# Tuning a nanobody against a ribosomal subunit interface protein

The target is a ribosomal subunit interface protein from the Bacteroidota/Chlorobiota group of bacteria, and the sequence used here may be just one domain of it. The site combines a strand near its N-terminus with the face of a helix rich in glutamate.

Target sequence: MIELKLKNLKEVEDSYRNEVEQICEEKSAYFHELFKKYNKDLVLEIIFDHSSSTYKVSASINLKSKKIIVAEEGKDILTIVTKLLNEFKKTVKRRYELERKDYEYKRKR

The binder is a 125-residue nanobody, which starts as: QVQLVESGGGSVQAGGSLRLSCAASGSVDSIVYAGWFRQAPGKEREGVAALLKRNGKTYYADSVKGRFTVSLDNAKNTVYLQMNSLKPEDTALYYCAALARSRDDDDDKTYKIYWGQGTQVTVSA

A model of the two together, with the target as the first chain:
Amino acid sequence: MIELKLKNLKEVEDSYRNEVEQICEEKSAYFHELFKKYNKDLVLEIIFDHSSSTYKVSASINLKSKKIIVAEEGKDILTIVTKLLNEFKKTVKRRYELERKDYEYKRKR
Amino acid sequence: QVQLVESGGGSVQAGGSLRLSCAASGSVDSIVYAGWFRQAPGKEREGVAALLKRNGKTYYADSVKGRFTVSLDNAKNTVYLQMNSLKPEDTALYYCAALARSRDDDDDKTYKIYWGQGTQVTVSA
Repeated sequence: MIELKLKNLKEVEDSYRNEVEQICEEKSAYFHELFKKYNKDLVLEIIFDHSSSTYKVSASINLKSKKIIVAEEGKDILTIVTKLLNEFKKTVKRRYELERKDYEYKRKR
Repeated sequence: QVQLVESGGGSVQAGGSLRLSCAASGSVDSIVYAGWFRQAPGKEREGVAALLKRNGKTYYADSVKGRFTVSLDNAKNTVYLQMNSLKPEDTALYYCAALARSRDDDDDKTYKIYWGQGTQVTVSA
């Protein structure tokens, strides 16, 4: 199961804060399915920042060999959080599959 | 802090049914996500079923879909796994796990995972 950390939530306007939390909690369940056979507990960290009228949100996870970080920015917090976590899922899945033991023994490296 | 205690494991013949229970105590209102994992001897631990507490959405491994059902009794703070049409391949130590909020303020929320000690399920041919 993946542990979840949400940082700097006060940067999210009060009216959207609960919905942002729900999106993050639900999307973390997708990572549970992705890593259900992984023998190490993982931590998903999501960090919020708001400057002027622009949100910047990053997501990170530490895999065995590398920390993966993705960020998105924009004016609509619900849109960028959703986009961020969908893109992060794709990036983490691709990296995880490339690092499987079977690919390490290919003669093409 | 959250404590999880599994029960309901045992031995059954193929085609039979068992119902596992996972009783939660402590800061149970902090639980946001609960599920079941299993580990057979010599195999990696795998997720079996999970439930998101806030909306009841459920998730299942392909190998158990249609046979197992996860459910929640809020009054008892207990998550159930109903296992039907059991196969010898379902033999494993079954663990309850929960993701719970451990720190909650306006800036940060931190969630921690808690595990039960496991309950054995044995399915004979």

Residues are numbered sequentially along each chain, without an antibody numbering scheme. All structures and outcomes here are computed, and none has been measured in an experiment.

In the starting model, the nanobody's CDR3 loop runs alongside the target's strand, making backbone hydrogen bonds from Leu4 to Leu9. CDR1 and CDR2 rest on the helix, around the target's Gln22, Glu25, Glu26 and Ala29, while the binder's framework residue Phe37 meets Met1 and His32. Each mutation below is made in the binder and judged against the baseline, meaning the best design so far.

1. Q: Would the p.Tyr111Phe mutant outcompete the baseline for the target?

A: No, it is predicted to lose. Tyr111, in CDR3, pairs its backbone with the target's Leu4, lies against Leu4, Leu6 and Glu25, and hydrogen-bonds to Glu25. Phenylalanine keeps the ring but lacks the hydroxyl. The mutant yields no reliable bound structure, so the idea that the missing hydroxyl costs an anchor to the helix is an inference.

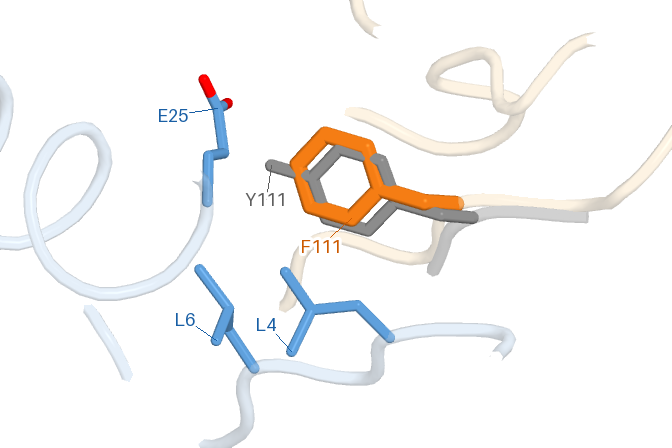
The p.Tyr111Phe mutation near the target's Leu4, Leu6 and Glu25, with the old side chain in gray, the new one in orange and target residues in blue. Only one of the repeated predictions is pictured each time, with dashes for its possible hydrogen bonds; the text counts only contacts that most of the models share.

2. Q: How would you characterise the impact of p.Ile113Leu on the bound state?

A: Its predicted stability is about the same. Ile113, in CDR3, sits against the target's Met1 and Glu3, whereas leucine leans on His32. Elsewhere, the binder's Arg54 gains a salt bridge to Glu21, and its Phe37 loses touch with Met1. These gains and losses appear to cancel.

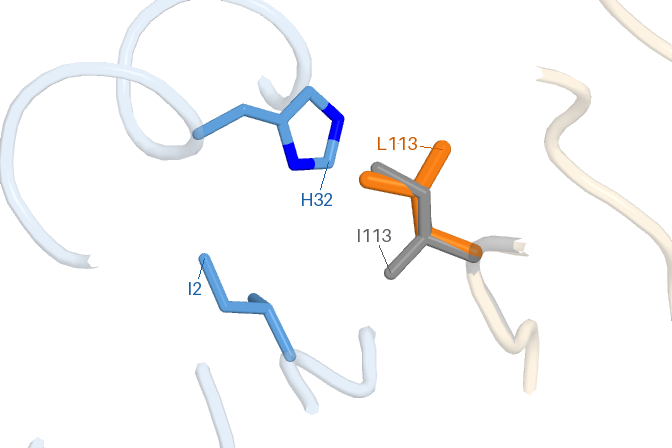
The p.Ile113Leu mutation with the target's Ile2 and His32, the old binder overlaid on the new pose.

3. Q: What does p.Lys109Val do to the interaction with the target?

A: Nothing notable; the interaction is predicted to hold. Lys109, in CDR3, bonds to the backbone of the target's Leu6, touches Leu9 and forms a salt bridge with Glu21. Valine keeps the backbone bond and nestles against both leucines, but has no charge. The pose shifts, and the binder's Asp107 loses its backbone bonds to Asn8 and Leu9. New salt bridges may compensate, as the binder's Arg103 takes over Glu21 and its Lys112 reaches Glu3.

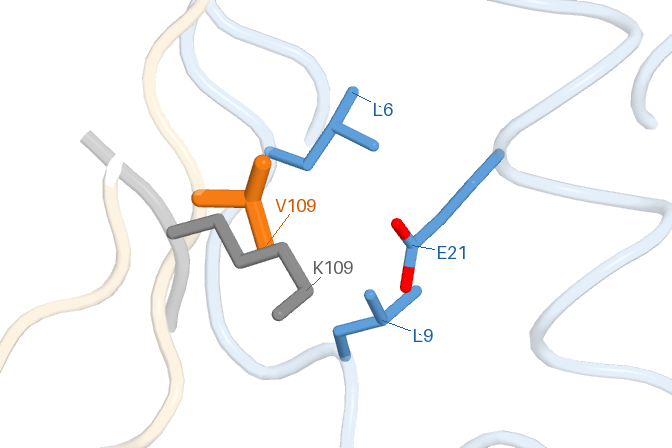
The p.Lys109Val mutation beside the target's Leu6, Leu9 and Glu21.

4. Q: What effect does p.Asp107Glu have on the binder's affinity?

A: No discernible effect is predicted. In this CDR3 position, both acids hydrogen-bond through their backbone to the target's Asn8 and Leu9, and both rest against Lys10. Main-chain bonds need not depend on side-chain length, which probably explains the tolerance. The binder's Ile113 slips off Glu3 at no apparent cost.

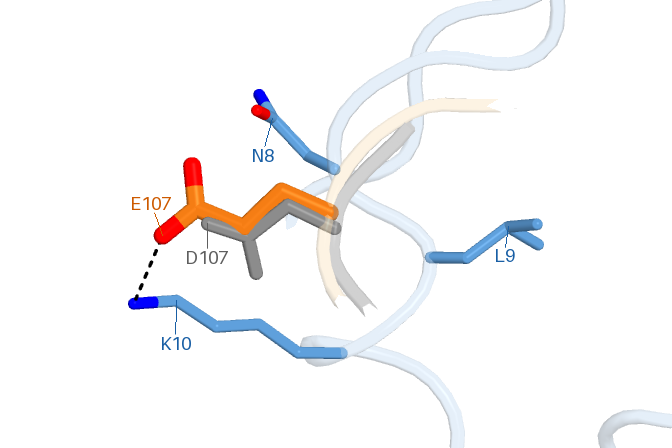
The p.Asp107Glu mutation alongside the target's Asn8, Leu9 and Lys10.

5. Q: Does binding survive p.Lys109Phe intact?

A: No, it is predicted to weaken. Phenylalanine cannot replace lysine's salt bridge to the target's Glu21, and no trustworthy pose emerges. Lost charge is unlikely to be the whole story, since valine is tolerated. A broad, rigid ring may fit poorly among Leu6, Leu9 and Glu21.

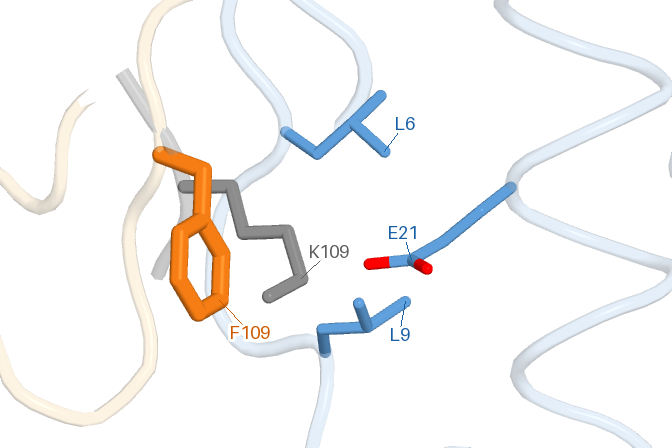
The p.Lys109Phe mutation with the target's Leu6, Leu9 and Glu21.

6. Q: Would the p.Tyr111Met mutant outcompete the baseline?

A: No, the prediction is that it probably loses, though with some doubt. Methionine is hydrophobic enough to suit the target's Leu4 and Leu6, but offers neither tyrosine's flat ring nor its hydroxyl for Glu25. The model cannot place this mutant with confidence, so its contacts are unknown.

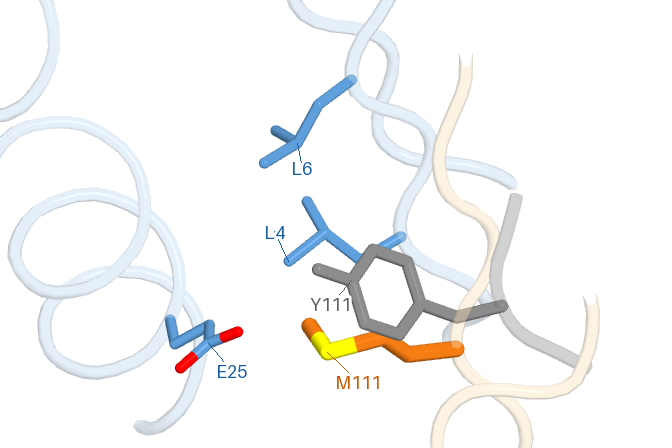
The p.Tyr111Met mutation near the target's Leu4, Leu6 and Glu25.

7. Q: How does p.Leu99Tyr affect the bound state?

A: The modelled bound state is about as stable as before. Leu99, in CDR3, only grazes the target's Met1, Ile2 and Glu3, while the larger tyrosine reaches His32. The binder's Asp107 adds hydrogen bonds to the backbone of Leu9 and Lys10, and its Thr110 replaces Ile113 against Glu3. The extra contacts bring no clear benefit.

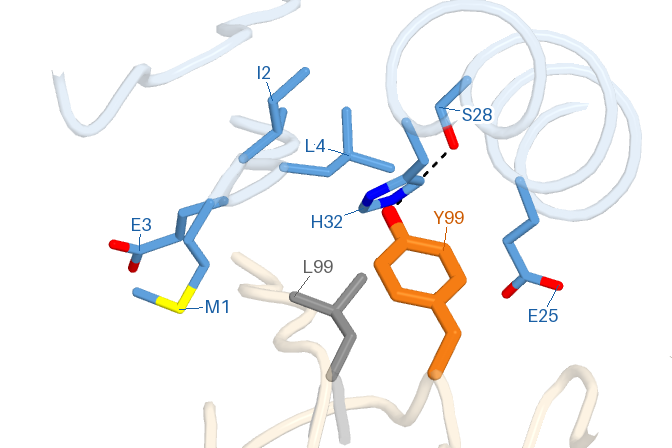
The p.Leu99Tyr mutation among the target's Met1, Ile2, Glu3, Leu4, Glu25, Ser28 and His32.

8. Q: What does p.Ala97Met do to the interaction?

A: Very little, according to the prediction. Ala97, at the base of CDR3, just brushes the target's Met1, and methionine just brushes His32. The binder's Ile113 again loses contact with Glu3. The longer side chain seems to find no snug surface to bury itself against.

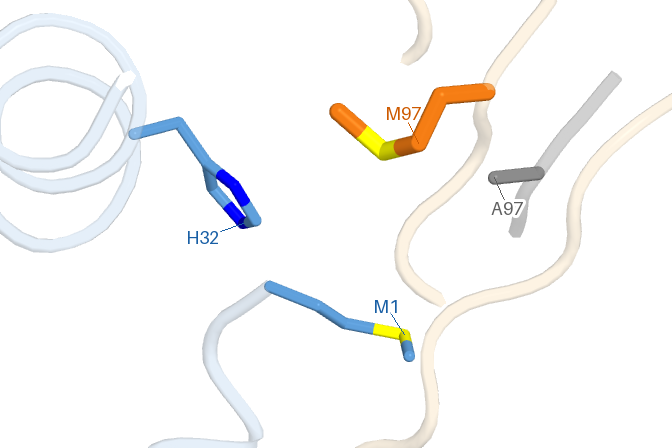
The p.Ala97Met mutation near the target's Met1 and His32.

9. Q: What is the effect of p.Lys109Arg on affinity?

A: Predicted affinity increases, and this mutant becomes the baseline. Arginine keeps lysine's backbone bond to the target's Leu6, its contact with Leu9 and its salt bridge to Glu21, and also presses against Leu6. It plausibly combines the leucine contacts seen with valine and the charge of lysine, on a chain more flexible than phenylalanine. Elsewhere, the binder's Trp115 gains contact with Met1, while its Arg54 loses a salt bridge to Glu25.

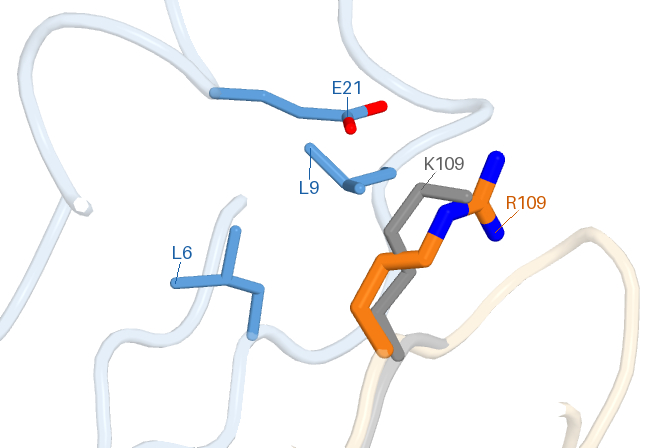
The p.Lys109Arg mutation beside the target's Leu6, Leu9 and Glu21.

10. Q: With Arg109 in place, does binding survive p.Tyr111Phe intact?

A: No, it is predicted to weaken sharply. This time there is a pose to inspect. Phenylalanine retains the backbone bond to the target's Leu4, lies against Leu4, Leu6 and Glu25, and even touches Glu21. The hydrogen bond to Glu25 is gone, as is the contact between the binder's Trp115 and Met1. With the ring still in place, the missing hydroxyl is the likeliest cause.

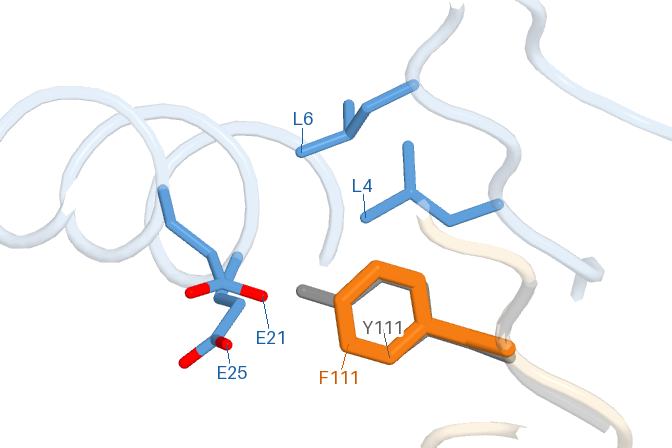
The p.Tyr111Phe mutation among the target's Leu4, Leu6, Glu21 and Glu25.

11. Q: Would the p.Ile113Thr mutant outcompete the baseline?

A: No, it is expected to lose. In this baseline, Ile113 covers the target's Met1, Ile2 and Glu3. The smaller, polar threonine instead hydrogen-bonds to the backbone of Ile2 and to His32, and the pose shifts. The binder gains salt bridges from Arg54 to Glu21 and Glu25, plus a hydrogen bond from Gly47 to Glu33. However, its Phe37 and Trp115 leave Met1, and its Tyr59 leaves Ala29. The new polar bonds apparently do not repay the lost hydrophobic packing.

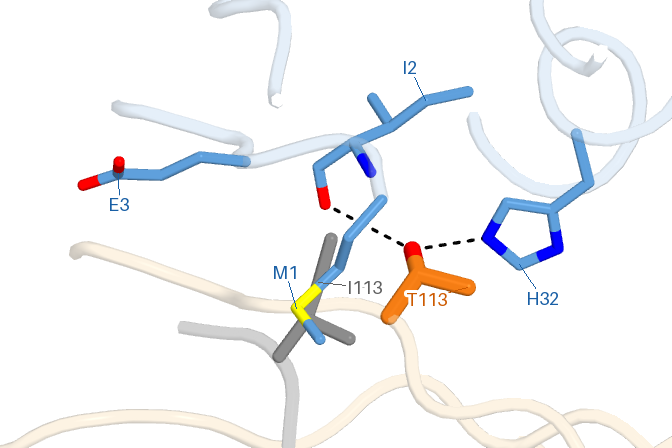
The p.Ile113Thr mutation with the target's Met1, Ile2, Glu3 and His32.

12. Q: How would you describe the impact of p.Tyr111Glu on the bound state?

A: The bound state is predicted to be strongly destabilised. No dependable pose is found, but the chemistry suggests a reason. Glutamate removes the ring that covers the target's Leu4 and Leu6, and puts a negative charge where tyrosine donates a hydrogen bond to the acidic Glu25.

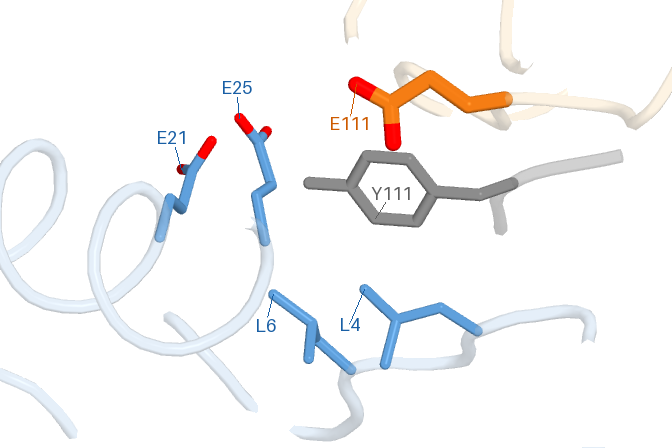
The p.Tyr111Glu mutant overlaid on the earlier design's pose, with the target's Leu4, Leu6, Glu21 and Glu25.

13. Q: What does p.Tyr33Ile do to the interaction?

A: Nothing notable; the modelled interaction holds. Tyr33, in CDR1, spans the target's Met1, Ala29 and His32. Isoleucine keeps only Ala29, but the binder's Phe37 picks up His32 and may make up the difference. Unlike position 111, this spot seems able to do without its tyrosine.

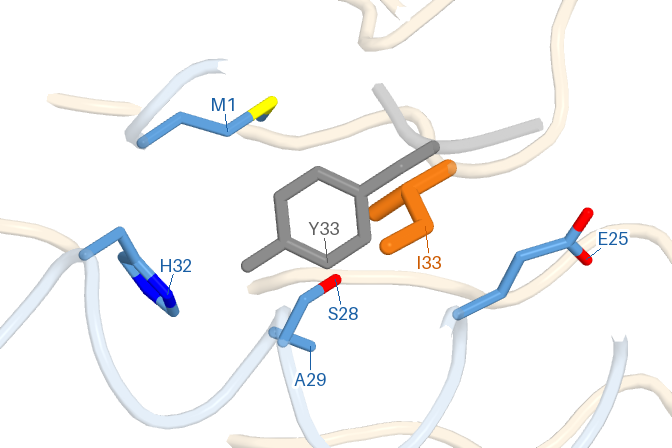
The p.Tyr33Ile mutation among the target's Met1, Glu25, Ser28, Ala29 and His32.

14. Q: How does p.Thr110Glu affect affinity?

A: Predicted affinity rises, and this mutant is the new baseline, carrying both Arg109 and Glu110. Before the mutation, Thr110 in CDR3 only skims the target's Leu4 and Lys5. The longer glutamate lies against Lys5. Their opposite charges may help as well, although the model shows no salt bridge between them.

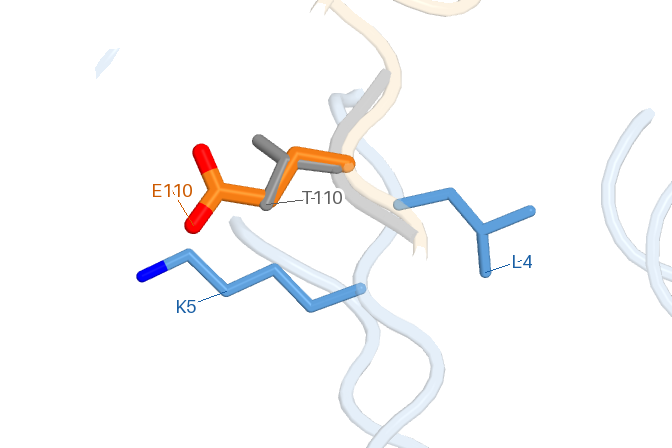
The p.Thr110Glu mutation beside the target's Leu4 and Lys5.

15. Q: On this baseline, does binding survive p.Ile113Leu intact?

A: No, it is predicted to weaken greatly. Leucine holds on to the target's Met1 but gives up isoleucine's contacts with Ile2 and Glu3. The binder's Tyr33 also leaves His32, and its Tyr59 leaves Ala29 and Glu33. The same mutation is neutral in the starting design, where leucine settles on His32 and a salt bridge appears elsewhere. Neither happens here, which suggests that tolerance at this position depends on the rest of the binder.

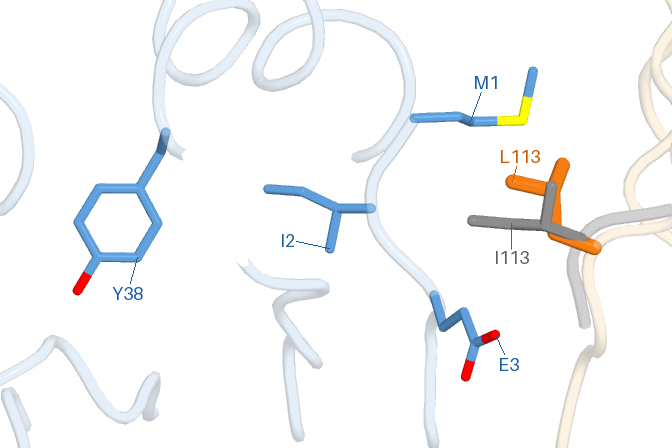
The p.Ile113Leu mutation with the target's Met1, Ile2, Glu3 and Tyr38.

16. Q: Would the p.Asp108Asn mutant outcompete the baseline?

A: No, it loses in the prediction. Asp108, in CDR3, rests against the target's Lys7 and hydrogen-bonds to the backbone of Asn8. Asparagine keeps that bond but loses Lys7, perhaps because a neutral amide is less attracted to lysine. Farther away, the binder's Tyr33 parts from His32 and its Tyr59 from Glu33.

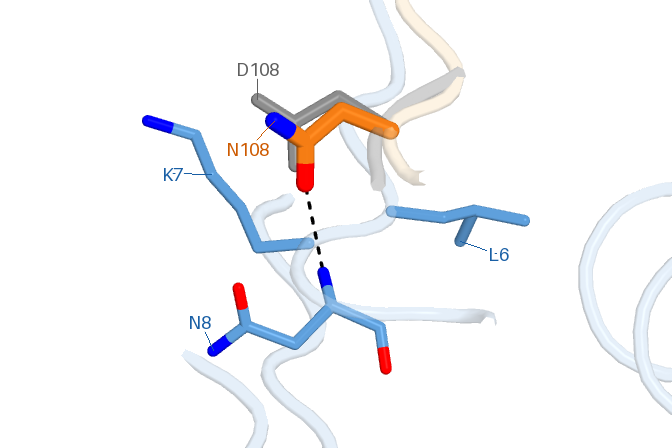
The p.Asp108Asn mutation alongside the target's Leu6, Lys7 and Asn8.

17. Q: What is the impact of p.Asp106Pro on the bound state?

A: The bound state is predicted to be destabilised. Asp106, in CDR3, makes only glancing contact with the target's Lys10, and proline does little more with Leu9 and Lys10. The binder's Tyr59 loses Glu33, but the contacts hardly explain the result. Proline may constrain the loop awkwardly, or the negative charge near Lys10 may be missed.

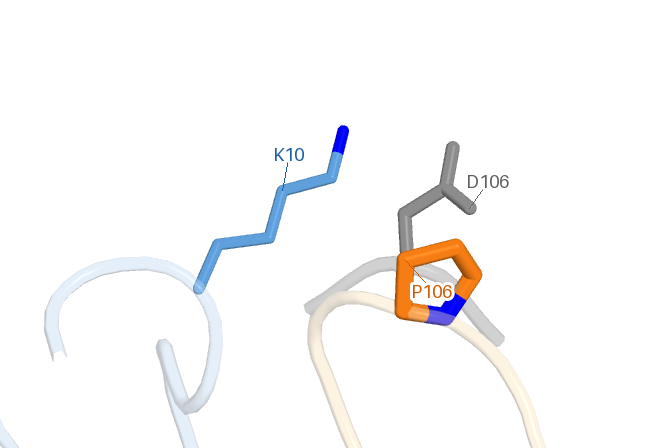
The p.Asp106Pro mutation near the target's Lys10.

The best design overall is p.Lys109Arg + p.Thr110Glu. It is predicted to bind far better than the starting nanobody, with moderate confidence in the modelled interface.

Final sequence: QVQLVESGGGSVQAGGSLRLSCAASGSVDSIVYAGWFRQAPGKEREGVAALLKRNGKTYYADSVKGRFTVSLDNAKNTVYLQMNSLKPEDTALYYCAALARSRDDDDDREYKIYWGQGTQVTVSA

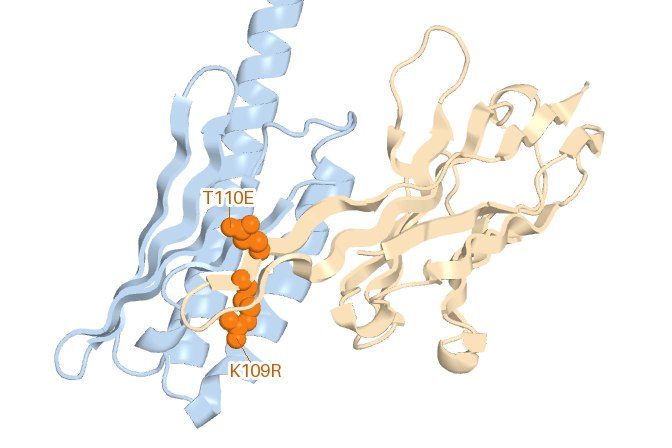
The whole final complex, with the target in pale blue, the binder in pale orange and the side chains that differ from the start as orange spheres.

The predictions favor a binder whose CDR3 pairs with the target's strand through the backbone of positions 107, 109 and 111. Position 111 prefers tyrosine, with a ring for Leu4 and Leu6 and a hydroxyl for Glu25. Position 109 does best with arginine, which lies against Leu6 and Leu9 while reaching Glu21. Acids suit the strand's lysines: Glu110 beside Lys5, Asp108 beside Lys7 and Asp107 beside Lys10, where glutamate also serves in the starting design. Isoleucine is the safest choice at 113, covering Met1 to Glu3. On the helix, the final model has the binder's Arg54 and Arg101 pairing with Glu25, and its Tyr33 and Tyr59 covering Ala29.

The predictions argue against replacing Tyr111, and against phenylalanine at 109, threonine at 113, asparagine at 108 and proline at 106. Leucine at 113 is also best avoided once Arg109 and Glu110 are present. The larger side chains tried at 97 and 99, and the smaller one at 33, bring no predicted gain.